Reading a nanobody interface, mutation by mutation

The target is a GAF domain-containing protein from Actinomycetes: MRSRVVPDDGRRAVGRALALGVVGVGGRLDAEPADLAAAVAAVATRHDERTAARLERFAAVPDGAEAWTRDADGVFHRGVLTGGWRHDPDPLAWELDLTHVRPCRWDAAAPPPAVVEAFARGGLNFQRVRRA

The starting binder is a 115-residue nanobody: QLQLVESGGGLVQAGGSMRLSCAASRNIALLPVGWHRQAPGKQRELVAKILTTYIVYADSVKGRFTISRDNTKNTVYLQMNSLKVEDTAVYYCAAYDFAEGEYYWGQGTQVTVSS

In silico complex, binder last:
């Protein structure tokens, strides 16, 4: 039997990211983009230029960069980006607004204060940390 | 649908050991799987979680509890050593389901640690 509660989609998205070994940004599209340039252009049209710029910056982050997330149990995870942008065509990825992803190696870690502060404000699925 | 069945709970003296098992109805080799517990009057809390490449433990159980999995049996274990009275709780197994984006939960097994 499936145990189902209507969850916060952000918490389900983080769960998917940790389970699949990815990090991502939102920006649902109605059709599969041919490449990143097409995805950025489509996001600008379907959403707005700020969202498209976010996708473009996300895709430009170097491999080896550090990302953080906080799961539904309150555990912080540190990730290292290990590959380039791809579009995830899975309908569940669309439902969770996690279709723009990059491979990410996650591990449990004690978060620095800047990460704790970023997640305390709420509404954040993933954080790339700049030193305070 | 994924079904999870916990077993191995019971009564044990403080300082003792116990191993819990979580048997899954299908392959869970690539799924995040965790143990949670709920003591009377308290909220359910994470005890240990095993992911594909790493393990997370609650601070209160580090060094005493070990989570592991046997993929040939679709089973995840929680070895609990140096048990304390405060470990008394119902222990629940939970596994992530990629197809639904939900966690599935077992029905729980009681662990009672007597002084």

Residues are numbered sequentially along each chain, not by an antibody scheme. The target site includes a helical stretch from Arg11 to Leu20, a strand and loop bearing Asp71, Asp73, Val75 and His77, and strand residues Trp106 to Ala108. All structures and binding effects here are computed, not measured. Each design is compared with the baseline, the best design so far, which at first is the starting nanobody.

Q: Is predicted binding preserved, improved or reduced following Val56→Ala in the binder?

A: Greatly reduced. Val56, in CDR2, rests against the target's Val75, and with alanine the complex cannot be modelled reliably. Removing two methyl groups probably leaves this hydrophobic contact unfilled.

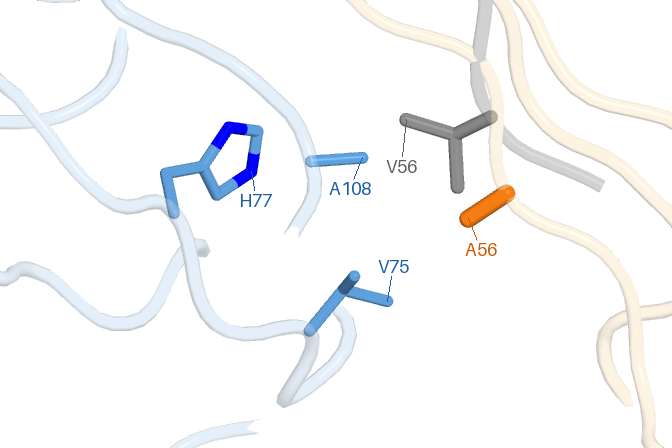
Val56→Ala near target Val75, His77 and Ala108, with the old side chain gray, the new one orange and target residues blue. Dashes in these pictures mark polar contacts in a single prediction; the text goes by what most predictions agree on, which may be fewer bonds.

Q: Does Tyr54→Phe/Tyr96→Arg tend to improve or spoil modelled binding?

A: It tends to spoil it badly. Tyr54, in CDR2, hydrogen-bonds to target His77 and lies against Trp106 to Ala108, while Tyr96, in CDR3, covers the target helix at Gly15, Arg16 and Ala19. The variant has no trustworthy placement. It loses a hydroxyl and brings a positive charge toward target Arg16, and either could be responsible.

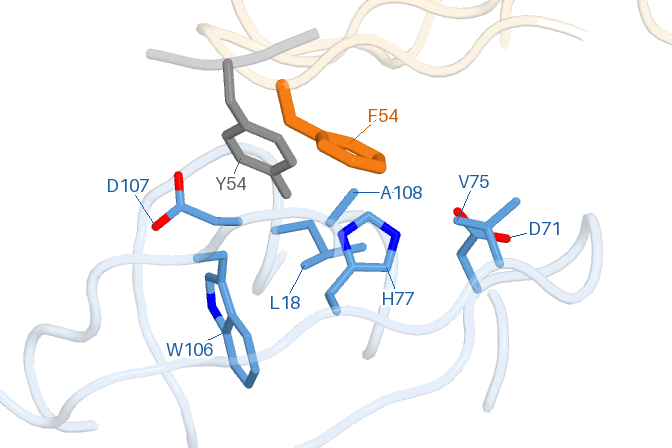
Tyr54→Phe with target residues including His77, Trp106 and Asp107.

Q: Is complex formation predicted to be favoured or disfavoured by Glu102→Phe?

A: Disfavoured. Glu102, in CDR3, forms a salt bridge with target Arg12, whereas phenylalanine finds no lasting partner. Some contacts appear elsewhere, but the binder's Pro32 leaves target Ala19, and its framework residues His36 and Leu46 leave target Asp73. These losses plausibly outweigh the gains.

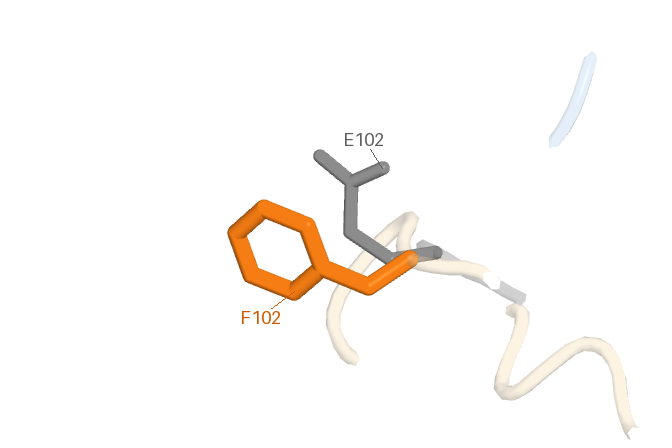
Glu102→Phe, with the old binder laid onto the new pose and no target residue near enough to draw.

Q: Say we engineer Lys49→Thr into the binder. Gain, loss or no real change in expected binding?

A: A large loss. Lys49, in CDR2, makes salt bridges to both Asp71 and Asp73 of the target. Threonine is short and neutral, so it presumably cannot serve this acidic pair, and no convincing complex emerges.

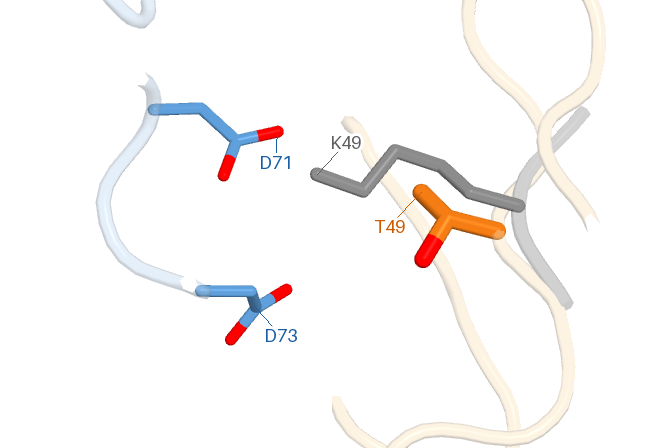
Lys49→Thr beside target Asp71 and Asp73.

Q: Does Tyr54→His rate as positive, negative or null for predicted affinity?

A: Positive, most likely. Histidine keeps the hydrogen bond to target His77, stays against Trp106 and Asp107, and adds a hydrogen bond to the Trp106 backbone, though it no longer reaches Ala108. The binder shifts: its Thr52 now bonds to the backbone of target Ala19 and its Lys49 settles against target Asp73, while its Pro32, His36 and Leu46 lose their contacts. The smaller polar ring seems to let CDR2 seat better. This design becomes the baseline.

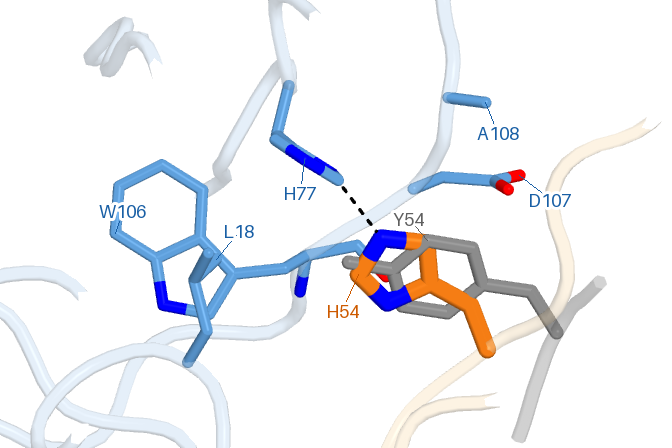
Tyr54→His among target Leu18, His77, Trp106, Asp107 and Ala108.

Q: Is the Lys49→Asn variant predicted to strengthen or weaken binding?

A: Predicted to weaken it severely. The salt bridges to target Asp71 and Asp73 are given up, and the binder's position becomes uncertain. Asparagine can donate hydrogen bonds, yet fares as poorly as threonine, which suggests that lysine's charge and reach are what count.

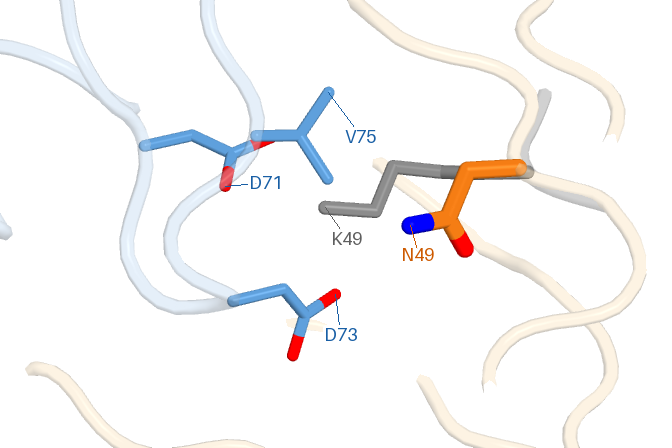
Lys49→Asn laid onto the earlier design's pose, near target Asp71, Asp73 and Val75.

Q: Is computed binding preserved, improved or reduced following His54→Arg?

A: Sharply reduced. Histidine fits against target His77, Trp106 and Asp107, whereas arginine yields no dependable model. A positive charge near an aspartate may look attractive, but the long, flexible side chain probably cannot reproduce the ring's fit and hydrogen-bond geometry.

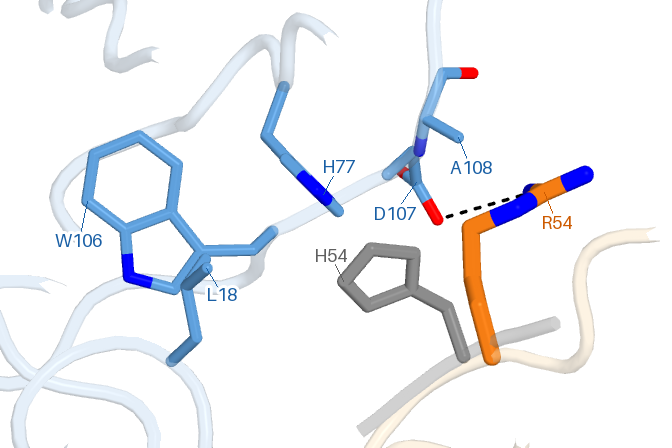
His54→Arg with target residues including His77, Trp106 and Asp107.

Q: Does Tyr96→Ala tend to improve or spoil predicted binding?

A: It tends to spoil it, by a wide margin. In the current baseline, Tyr96 leans on target Arg11 and Ala72, spanning helix and loop. Alanine is presumably too small to bridge them, and the variant cannot be placed with any certainty.

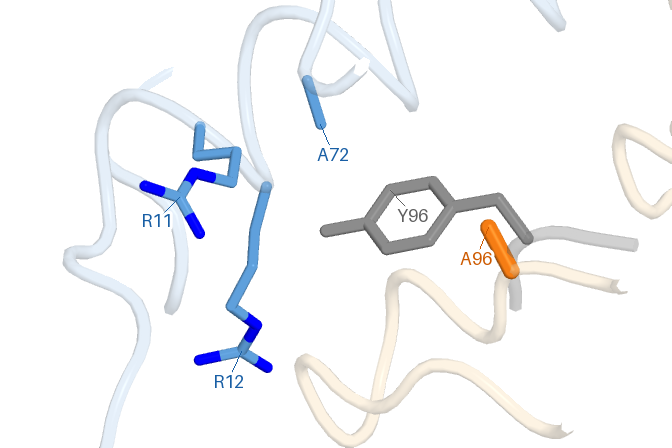
Tyr96→Ala near target Arg11, Arg12 and Ala72.

Q: Is modelled complex formation favoured or disfavoured by Phe98→Trp?

A: Favoured. At this CDR3 position, both residues lie along target Arg12, Gly15, Arg16 and Ala19, and both hydrogen-bond to Arg12 through their backbone. The unchanged partners do not explain the gain, though the larger indole may better cover the shallow patch that glycine and alanine leave on a helix. Trp98 joins His54 in the baseline.

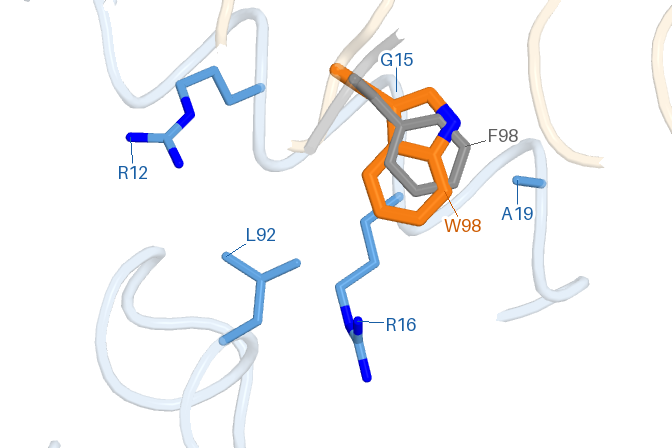
Phe98→Trp with target Arg12, Gly15, Arg16, Ala19 and Leu92.

Q: Say we introduce Thr53→Phe/Gly101→Phe. Gain, loss or no real change in predicted binding?

A: A heavy loss. Thr53, in CDR2, hydrogen-bonds to the backbone of target Leu18, and Gly101, in CDR3, only grazes target Arg4 and Arg12. With two bulky rings, no credible arrangement is found. Crowding or the loss of glycine's flexibility could be the cause, but the two mutations cannot be separated.

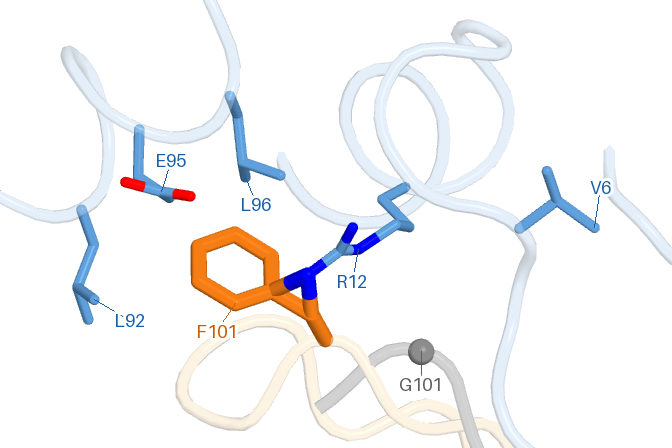
Gly101→Phe with target residues including Val6, Arg12 and Leu92.

Q: Is Ala99→Asp/Tyr103→Ile positive, negative or null for expected affinity?

A: Strongly negative, most likely. In CDR3, Asp99 keeps alanine's backbone hydrogen bond to target Arg12 and adds a salt bridge to Arg16 and a contact with Leu92. Ile103 trades tyrosine's hold on target Asp73 for a backbone pairing with Val5. The binder shifts, and although its Tyr96 picks up target Asp73, its Lys49, Leu51 and Thr52 each lose a packing contact. A new salt bridge apparently need not pay when the rest of the interface is disturbed.

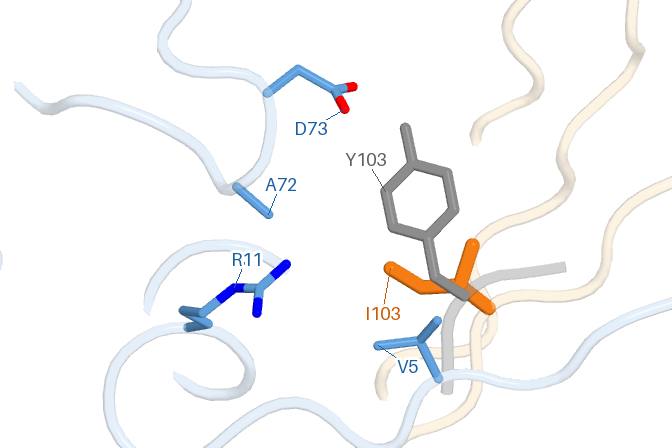
Tyr103→Ile near target Val5, Arg11, Ala72 and Asp73.

Q: Is Glu100→Gln predicted to strengthen or weaken binding?

A: Neither; predicted binding stays about the same. Either residue at this CDR3 position merely brushes target Arg12, so the charge seems to contribute little. The baseline keeps Glu100.

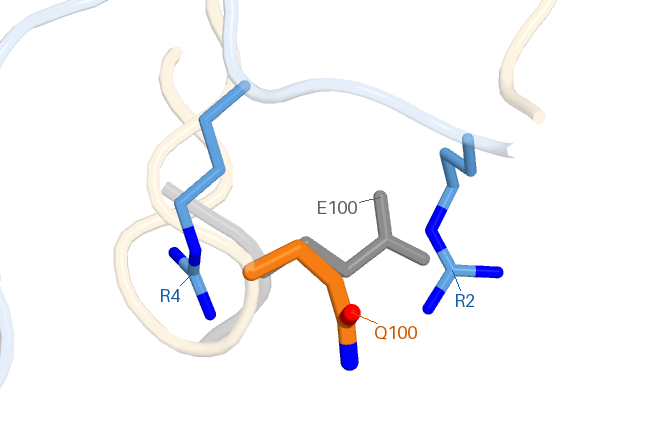
Glu100→Gln near target Arg2 and Arg4.

Q: Is modelled binding preserved, improved or reduced following Glu102→Met?

A: Preserved. In this baseline, Glu102 no longer pairs with target Arg12 and only skims Arg4, which may be why its charge can now be spared. Methionine lies more fully against Arg4, without clear benefit, and is not carried forward.

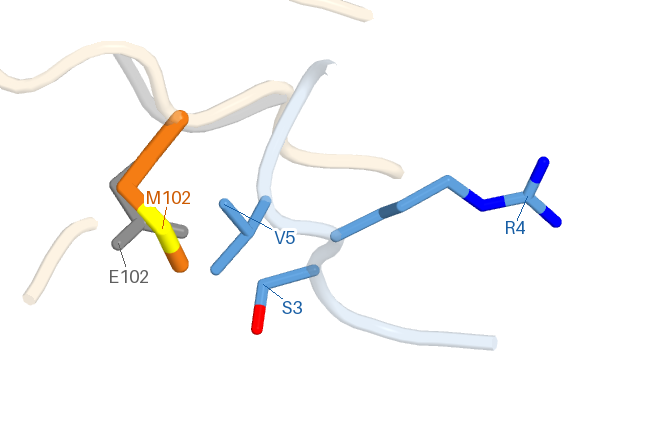
Glu102→Met beside target Ser3, Arg4 and Val5.

Q: Does His54→Trp/Ala99→Tyr tend to improve or spoil computed binding?

A: It tends to spoil it greatly. His54 hydrogen-bonds to target His77 and the Trp106 backbone, and the backbone of Ala99 bonds to target Arg12. Enlarging both binder residues leaves no well-defined complex. Tryptophan may overfill the space that suits histidine, but tyrosine could equally be at fault.

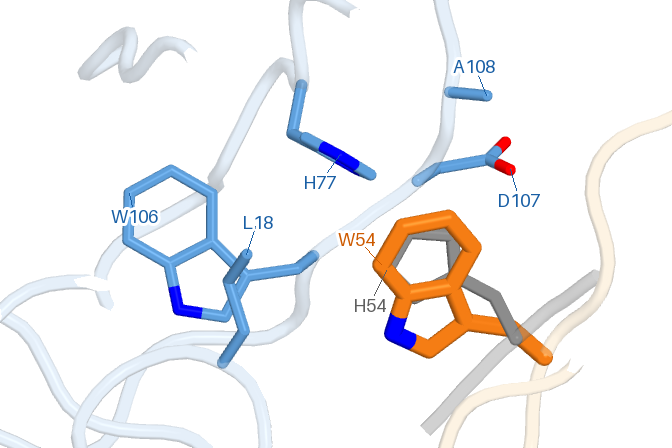
His54→Trp with target residues including Leu18, His77 and Trp106.

Q: Is complex formation expected to be favoured or disfavoured by Thr52→Pro/Thr53→Leu?

A: Favoured. The two CDR2 threonines hydrogen-bond to the target backbone at Ala19 and Leu18, respectively. Both bonds go, as does the one from the binder's His54 to target Trp106. Pro52 still rests on target Ala19, however, and Leu53 reaches target Leu20. Nonpolar contact with this hydrophobic helix end, perhaps with a stiffer loop, seems to outweigh the lost bonds. Neither mutation can be credited alone, and both enter the baseline.

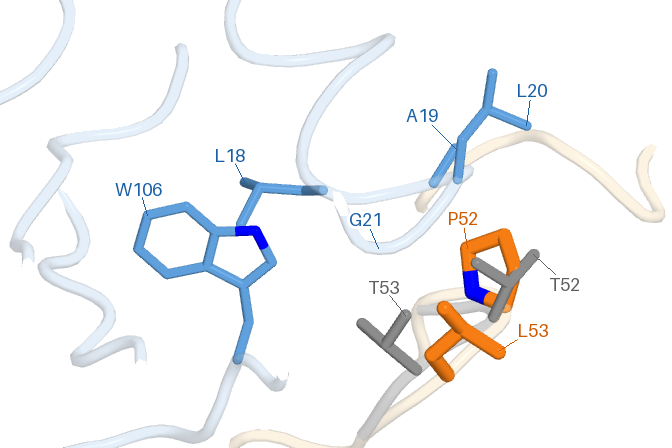
Thr52→Pro/Thr53→Leu with target Leu18, Ala19, Leu20, Gly21 and Trp106.

Q: Say we make Tyr103→Gly. Gain, loss or no real change in predicted binding?

A: No real change. Tyr103 lies against target Asp73 and hydrogen-bonds to it, while glycine makes no persistent contact. The contacts do not explain why this costs so little, a reminder that a visible bond may be dispensable. The baseline keeps Tyr103.

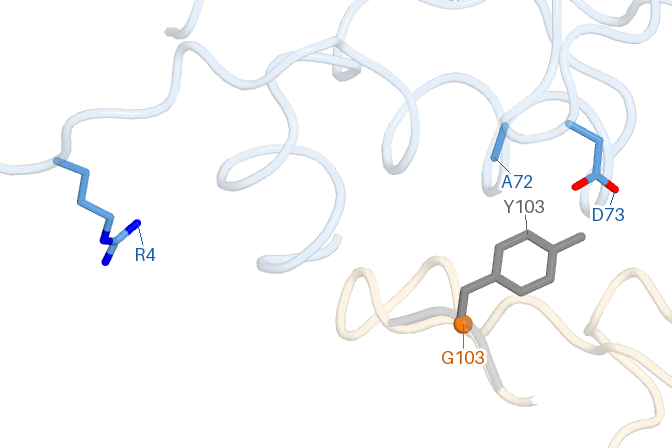
Tyr103→Gly near target Arg4, Ala72 and Asp73.

Q: Would you rate Leu53→Ile/Tyr104→Leu as positive, negative or null for computed affinity?

A: Very negative, most likely. Leu53 sits against target Leu20, whereas isoleucine makes only glancing contact with Leu18, Ala19, Gly21 and Trp106. In CDR3, Tyr104 has no regular target partner, and its replacement meets target Ser3. Isoleucine's branching close to the backbone may fit poorly, or Tyr104 may support the binder's own structure; this design cannot tell us which.

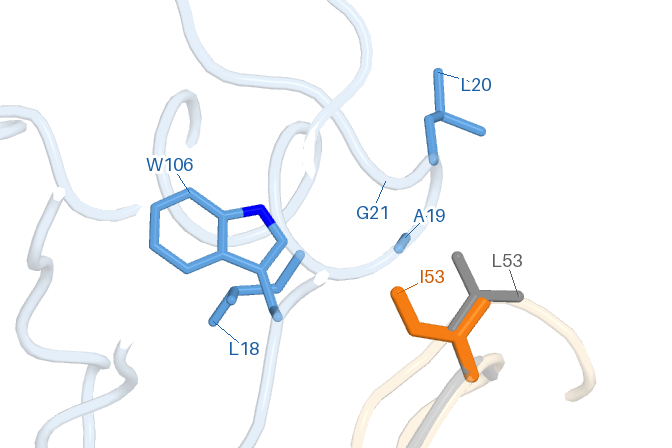
Leu53→Ile with target Leu18, Ala19, Leu20, Gly21 and Trp106.

The best design overall carries Thr52→Pro/Thr53→Leu/Tyr54→His/Phe98→Trp. Its interface is modelled with confidence, and its predicted binding is far better than that of the start.

Its sequence is: QLQLVESGGGLVQAGGSMRLSCAASRNIALLPVGWHRQAPGKQRELVAKILPLHIVYADSVKGRFTISRDNTKNTVYLQMNSLKVEDTAVYYCAAYDWAEGEYYWGQGTQVTVSS

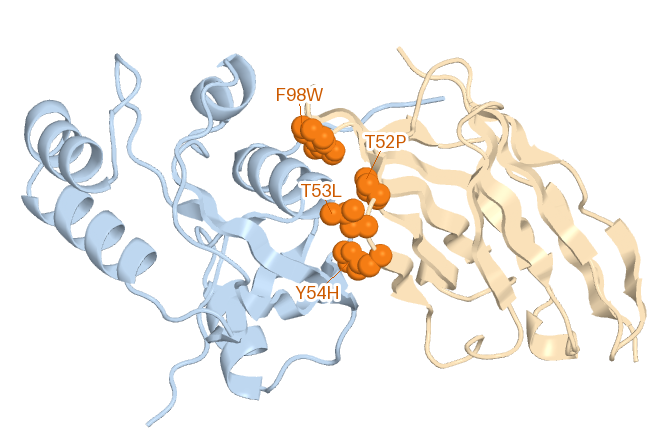
The whole final complex, with the target pale blue, the binder pale orange and the side chains that differ from the start as orange spheres.

The predictions favour a binder that holds this target with CDR2 and CDR3 together. In CDR2, they favour a long, positive Lys49 for target Asp71 and Asp73, a compact polar ring at position 54 for target His77 and Trp106, and the hydrophobic bulk of Val56 against target Val75. The binder's nonpolar Leu51, Pro52 and Leu53 cover the target's Leu18 to Leu20. In CDR3, large aromatics are preferred: Tyr96 between target Arg11 and Ala72, and Trp98 along the helix over target Gly15. Binder positions 100, 102 and 103 each tolerate at least one replacement.

The predictions argue against short neutral residues at binder position 49, alanine at 56 or 96, and arginine at 54. The paired mutations that add aromatic bulk at 53 and 101, or at 54 and 99, also fare badly. Throughout, a well-seated CDR2 and a well-covered target helix appear to matter more than an extra hydrogen bond or salt bridge.